# A minibinder against a bacterial glyoxalase

Let's begin with a methionine. It sat on a strand of our target, a bacterial glyoxalase, with phenylalanines nearby, and the starting 64-residue minibinder met it with both backbone and side chains.

Target sequence: MASVRYIVTDVDAAVAFYRDNLDFKLDKHNPGKFAALLRDDLTLYLSAPGAGSGGQAGGDPKPGGWNRFMIVTTDVDALIERLRRANARFRGELSEGGAGRAILVEDPSGNVIELFEFKKD

Starting binder: SNVDEELLSYLKENASKGSMVGIQVAVNPKKPEEWIIVYPEDLPRDDLMEIMELARKFLKEKFS

Modelled complex:
């Protein structure tokens, strides 16, 4: 089973973003502190900055950066259109390489998700 | 099978680079053309694309 953990500034807003736009389902939810979302065989953990060992260690964990998971889709244009209607922020433009097309989208806290579509045969 | 030999050769070469250790693929067997990959931040882009092409071929053969 695959898993990713993101720090988010607003757990409830992040839950709505992943649930409504990226086909995740809510599994566990502690409002304002923590959530676990499921898609396929991936668990996505969403944590407020002060929750858990990061807050206990005296650090200031922050969202953002360039770490990301990638969603492979058969229609990246349709997914981009859905995300634009949800007012999602993108980092850069849709790029095209030898293997296919890719674009980076941010969740409400600035975490990055990569969207990728293979080149057609 | 040529696909099995090609995949094995690729994994051997990339295991010596250490880039294969942190890769996870999440797939719904009913929709094998759409999946999620979690990969190390420092994995070179060319290696990631090559791994993804092999995964695509494997999933297509396994769940077609």
């Amino acid at each position: 089973m695959a898993s990713v953990r993101y720090i988010v500034t607003d757990v409830d807003a992040a839950v709505a973003f992943y649930r409504d736009n990226l086909d995740f389902k809510l599994d566990k939810h502690n409002p304002g502190k923590f959530a676990a979302l499921l898609r396929d065989d991936l668990t996505l953990y969403l944590s407020a900055p002060g929750a858990g060992s990061g807050g206990q260690a005296g650090g200031d964990p922050k969202p953002g950066g360039w770490n990301r998971f990638m969603i492979v889709t058969t229609d990246v244009d349709a997914l981009i259109e859905r995300l634009r209607r949800a007012n999602a922020r993108f980092r850069g433009e849709l790029s095209e390489g030898g293997a296919g097309r890719a674009i980076l989208v941010e969740d409400p806290s600035g975490n990055v998700i990569e969207l990728f579509e293979f080149k057609k045969d | 099978s040529n696909v099995d030999e090609e995949l094995l050769s690729y994994l051997k070469e990339n295991a010596s680079k250490g880039s294969m250790v942190g890769i996870q693929v999440a797939v719904n067997p009913k929709k094998p053309e759409e999946w999620i990959i979690v990969y190390p931040e420092d994995l070179p882009r060319d290696d990631l694309m090559e791994i993804m092409e092999l995964a695509r071929k494997f999933l297509k053969e396994k769940f077609s």

That methionine was target M70. The binder's second strand paired with it and with V72, while the binder's second helix covered F116 and F118. Every structure and outcome here came from a computational prediction, and none was confirmed by experiment.

## I36W

Our first mutant, I36W, was predicted to diminish binding. Binder I36 had nestled among target R39, L42, F69 and I71, and with tryptophan there the binder could not be placed reliably. The large ring was probably too bulky for that hollow.

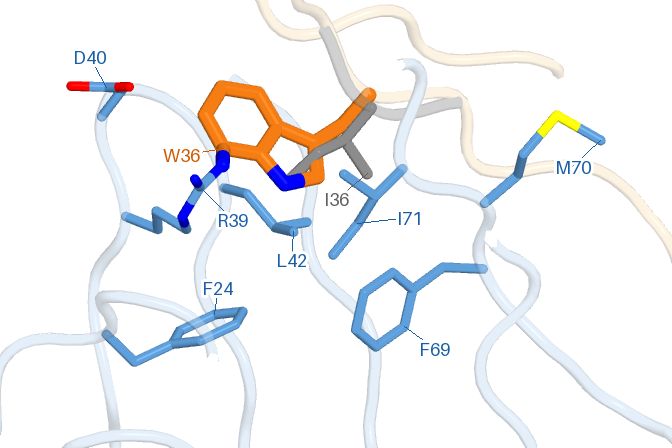
Binder I36W near target R39, L42, F69 and I71, with the old side chain gray, the new one orange and target residues blue. Throughout, dashed lines are the polar contacts of just the one model drawn; a bond that most other predictions lack is treated as absent in the text.

## V27A/R45E

V27A/R45E came out behind in the prediction. Binder V27 had only grazed target D40 and D41, whereas R45 had formed a salt bridge with target E114, despite lying near the positive R68. The mutant's pose was uncertain. Setting one acid against another seemed the likelier problem, though neither substitution was tried alone.

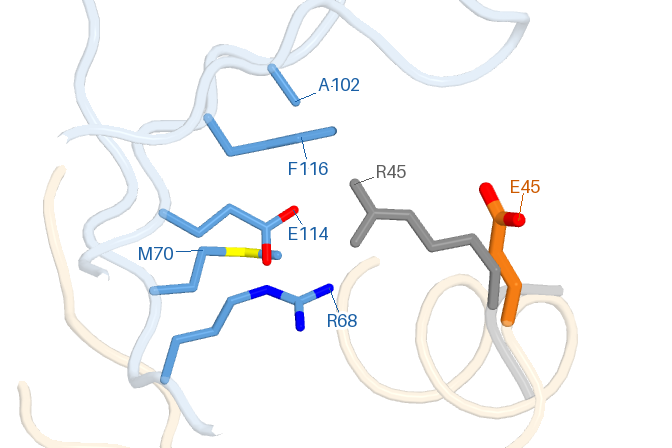
Binder R45E near target R68 and E114.

## W35H/I36L

With W35H/I36L, predicted affinity decreased sharply. Binder W35 had rested against target V72 and F118, and no dependable pose remained. Histidine is smaller and more polar, and leucine branches differently from isoleucine, so either could have spoiled the fit.

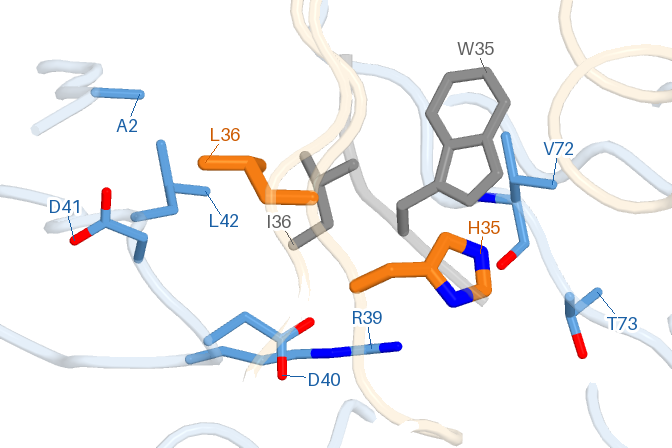
Binder W35H/I36L, laid onto the earlier pose, near target R39, L42 and V72.

## E33S

E33S was predicted to boost binding greatly, and it became the best design so far. Yet both glutamate and serine in this binder loop merely brushed target V72 and T74.

The differences lay elsewhere. Binder Y39 traded its hydrogen bond to target R68 for a backbone-to-backbone one, Q24 bonded to the backbone of target S3, and R45 no longer sat near R68's like charge. Against that, binder E41 left target N67 and D4 approached the like-charged target D41. Perhaps a small, neutral residue let the neighboring strand settle better.

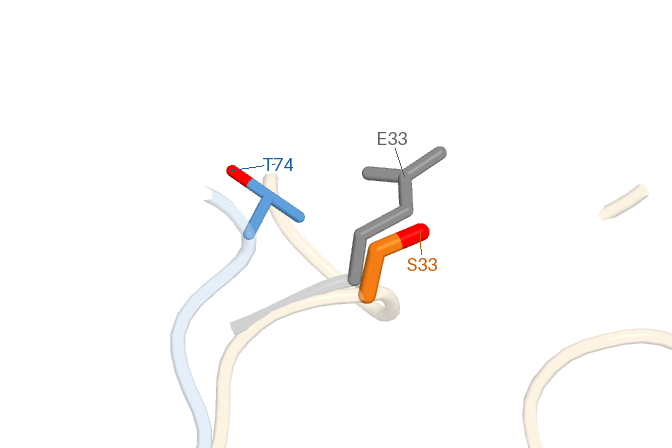
Binder E33S beside target T74.

## E13K/K31R

E13K/K31R came out ahead in the prediction and joined S33 in the best design so far. Neither position, one in the binder's first helix and one in a loop, touched the target consistently before or after. The contacts did not explain the gain.

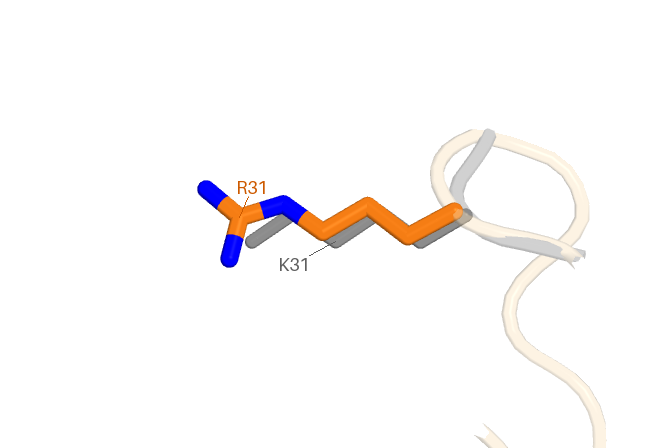
Binder K31R, with no target residue close enough to be drawn.

## W35L

Predicted affinity decreased steeply with W35L. Leucine kept the backbone pairing and packing with target V72 but lost F118. Binder I36 also left target F69, and E34 and Y39 lost bonds to the target's backbone. Tryptophan's reach apparently helped seat the whole strand.

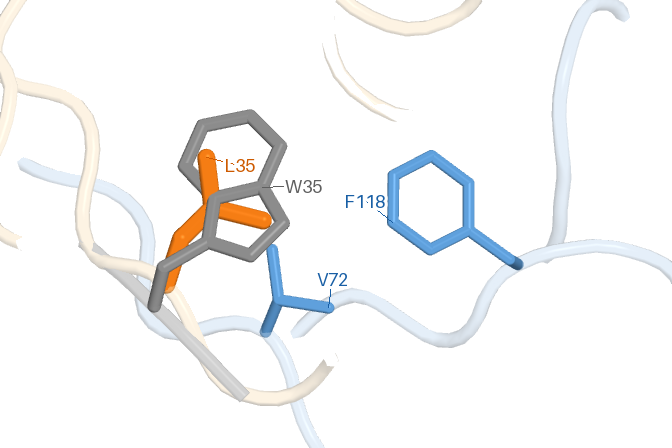
Binder W35L with target V72 and F118.

## S33K

S33K fell far behind in the prediction. Serine had hardly touched the target, yet lysine left the binder without a trustworthy pose. Since glutamate had also fared worse than serine, this loop may have disfavored long side chains of either charge.

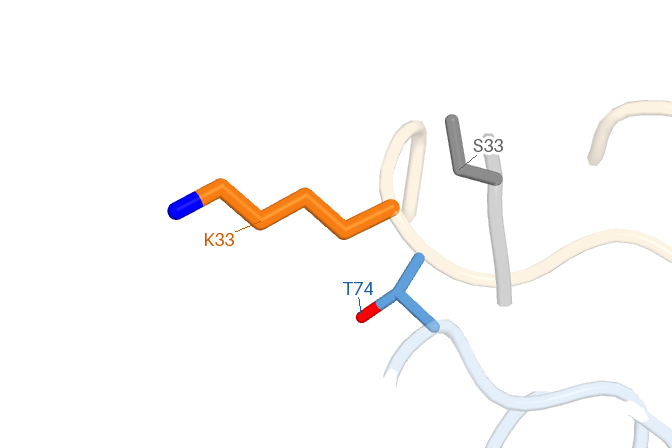
Binder S33K, laid onto the earlier pose, beside target T74.

## E34H

Next door, E34H was predicted to diminish binding severely. Binder E34 had lain against target T73 and T74, hydrogen bonding to both the side chain and backbone of T74. The mutant's placement was unresolved, plausibly because a histidine ring could not reproduce a carboxylate's bonds.

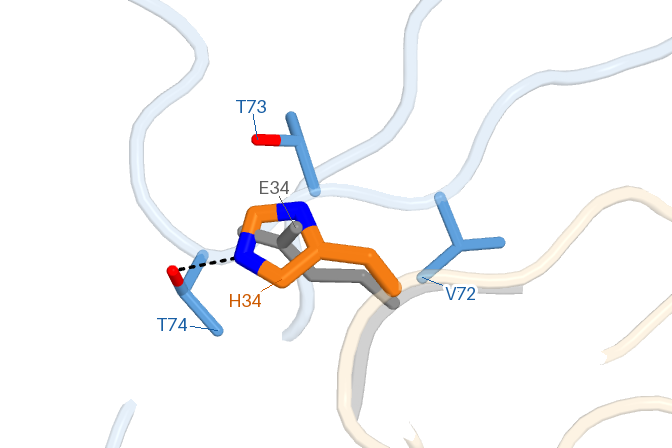
Binder E34H near target V72, T73 and T74.

## I37M/V38W

For I37M/V38W, predicted affinity decreased a great deal. Binder I37 had paired with and leaned on target M70, while V38 had touched V4 and N67. No convincing complex emerged. Both original residues were beta-branched, a shape that suits strands, and tryptophan may also have crowded the site, but the two effects could not be separated.

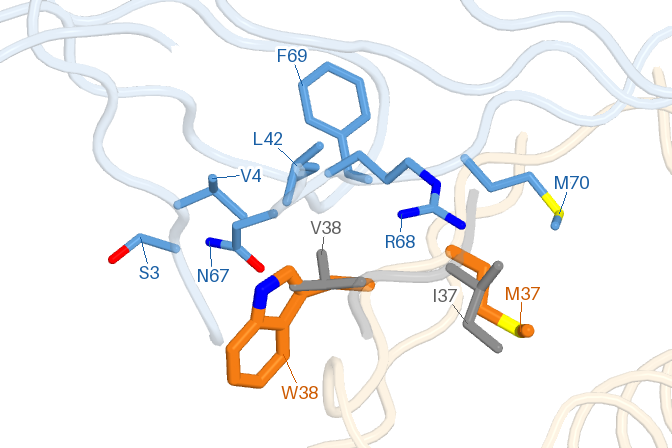
Binder I37M/V38W near target V4, N67 and M70.

## I37E

I37E also came out far behind in the prediction, with no reliable pose. It exchanged the hydrophobic partner of target M70 for a charged one. Burying an acid there would be costly, and glutamate, like methionine, lacks isoleucine's branching.

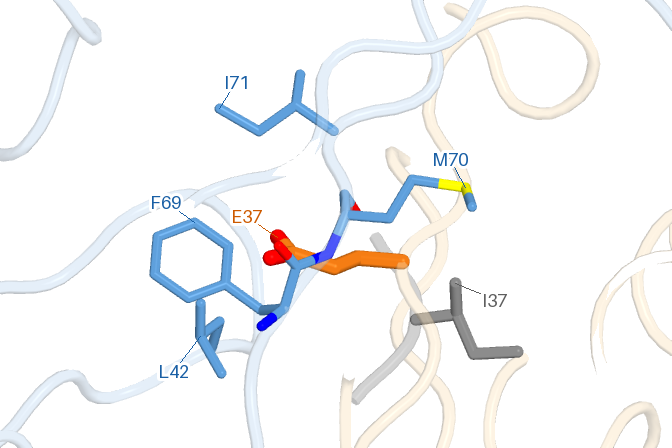
Binder I37E, laid onto the earlier pose, near target F69, M70 and I71.

## I36G/R56K

I36G/R56K was predicted to diminish binding drastically, and its position on the target was unclear. Glycine removed the side chain that had filled the hollow by target L42, F69 and I71. Lysine shortened binder R56, which had covered target F118 and bonded to the backbone of K119. I suspected the emptied hollow, although both could have mattered.

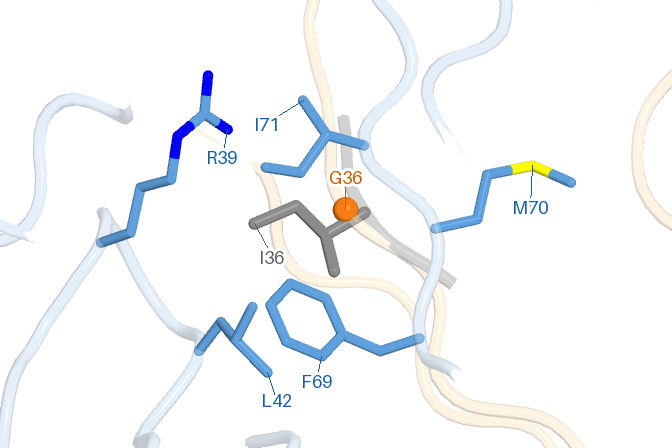
Binder I36G near target R39, L42, F69 and I71.

## N28Y

N28Y brought a large decrease in predicted affinity. In this binder loop, tyrosine touched target D40 just as asparagine had. Farther away, however, binder Y39 and E41 lost their backbone pairing with target R68 and W66, and R45 again neared R68. The bulkier residue may have shifted the binder enough to fray that end of the pairing.

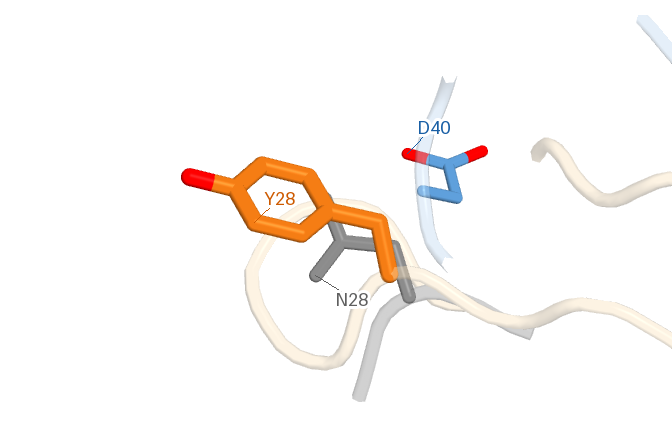
Binder N28Y beside target D40.

## D4S/S33K

D4S/S33K trailed far behind in the prediction. Serine in the binder's first helix removed a like-charge contact with target D41, but the packing there went too, as did the hydrogen bonds from binder S1 to D41 and from Q24 to target S3. K33 only skimmed target V72 and T74. Because S33K had done badly alone, we could not blame D4S.

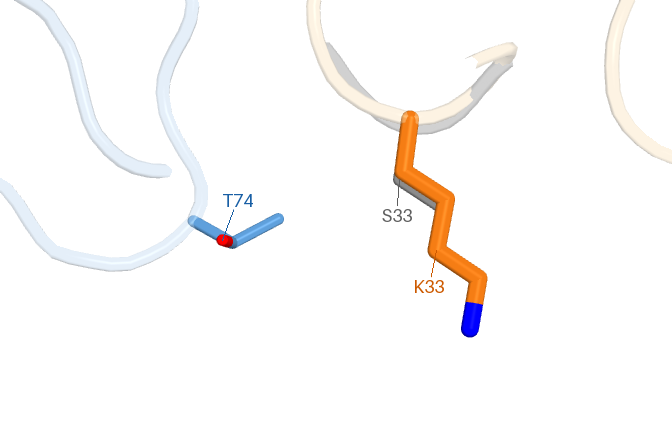
Binder S33K beside target T74.

## E34K/I36V

Predicted affinity decreased heavily for E34K/I36V, and no credible pose was found. Lysine could not accept the hydrogen bonds that glutamate could at target T74, and valine offered less filling for the hollow by F69 and I71. Either might have been responsible.

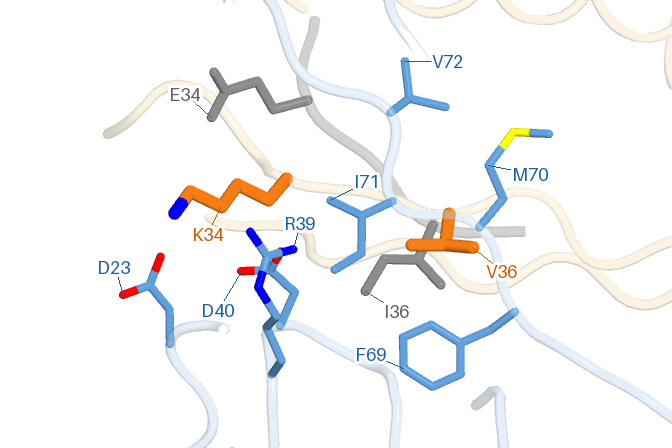
Binder E34K/I36V, laid onto the earlier pose, near target R39, F69, I71 and V72.

## V38I/Y39S

V38I/Y39S was predicted to diminish binding substantially. Binder Y39 had spread across target R68, F69 and M70 and hydrogen bonded to E114. Serine was presumably too short for that job, while isoleucine added bulk near target V4. The binder's placement became doubtful, with neither substitution isolated.

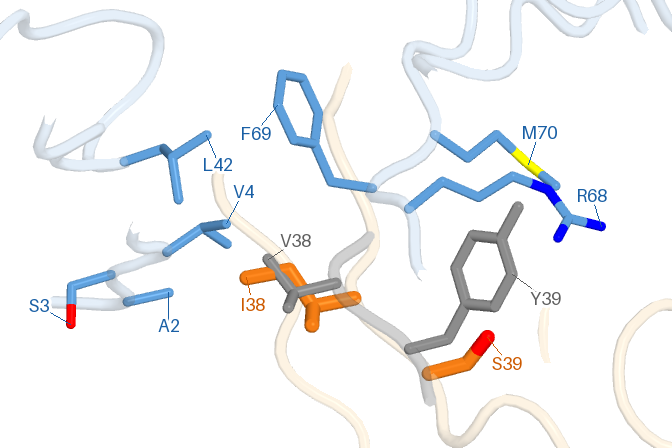
Binder V38I/Y39S near target V4, R68, F69 and M70.

## E34I/E53S

E34I/E53S landed far behind in the prediction. Isoleucine gave up the contacts with target T73 and T74 and only grazed M70 and V72, and binder E41 lost its pairing with target W66. Helix position 53 scarcely met target A99 in either form. That pointed toward the loss of E34, consistent with E34H, without proving it.

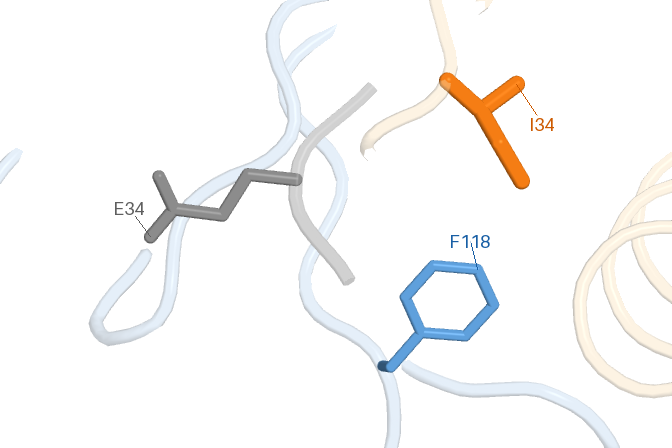
Binder E34I near target F118, with the old binder laid onto the new pose.

## Y39F

With Y39F, predicted affinity decreased dramatically, and the pose could no longer be trusted. Phenylalanine kept the ring and lacked only the hydroxyl, which suggested that binder Y39's hydrogen bond to target E114 was an important anchor.

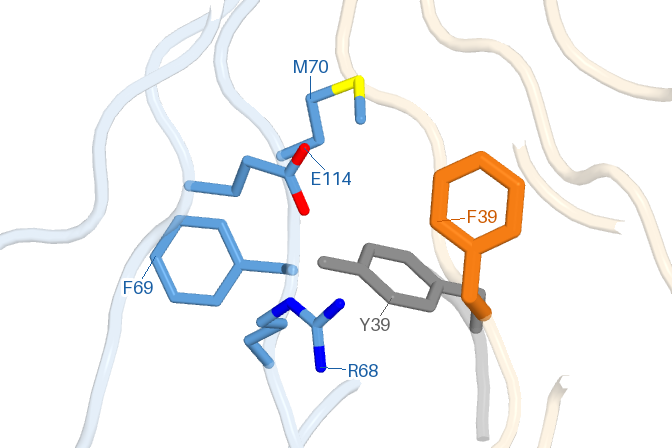
Binder Y39F near target R68, F69, M70 and E114.

## What this target wanted

The overall best design carried E13K/K31R/E33S. It came out far ahead of the start in the prediction, with a confidently modelled interface.

Final binder: SNVDEELLSYLKKNASKGSMVGIQVAVNPKRPSEWIIVYPEDLPRDDLMEIMELARKFLKEKFS

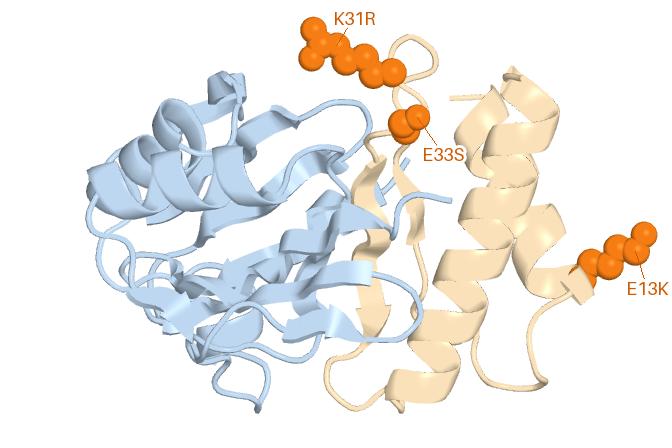
The final complex, with the target pale blue, the binder pale orange and side chains differing from the start as orange spheres.

So, what should you take home? The predictions favored a binder strand whose backbone paired along target W66, R68, M70 and V72. On the binder, they favored glutamate at 34 for target T74, tryptophan at 35 to span V72 and F118, isoleucine at 36 for the hydrophobic hollow, isoleucine at 37 against M70, and tyrosine at 39 with its hydroxyl reaching E114.

Binder V38, the R45 salt bridge to target E114, and the helix residues M49, M52 and R56 over target F116 and F118 completed the core, though none was tested alone.

The predictions disfavored bulk at binder positions 28 and 36, an acid at 37, and a smaller residue at 35. They also favored serine over long, charged residues at 33, where a side chain that hardly met the target still made a large computed difference.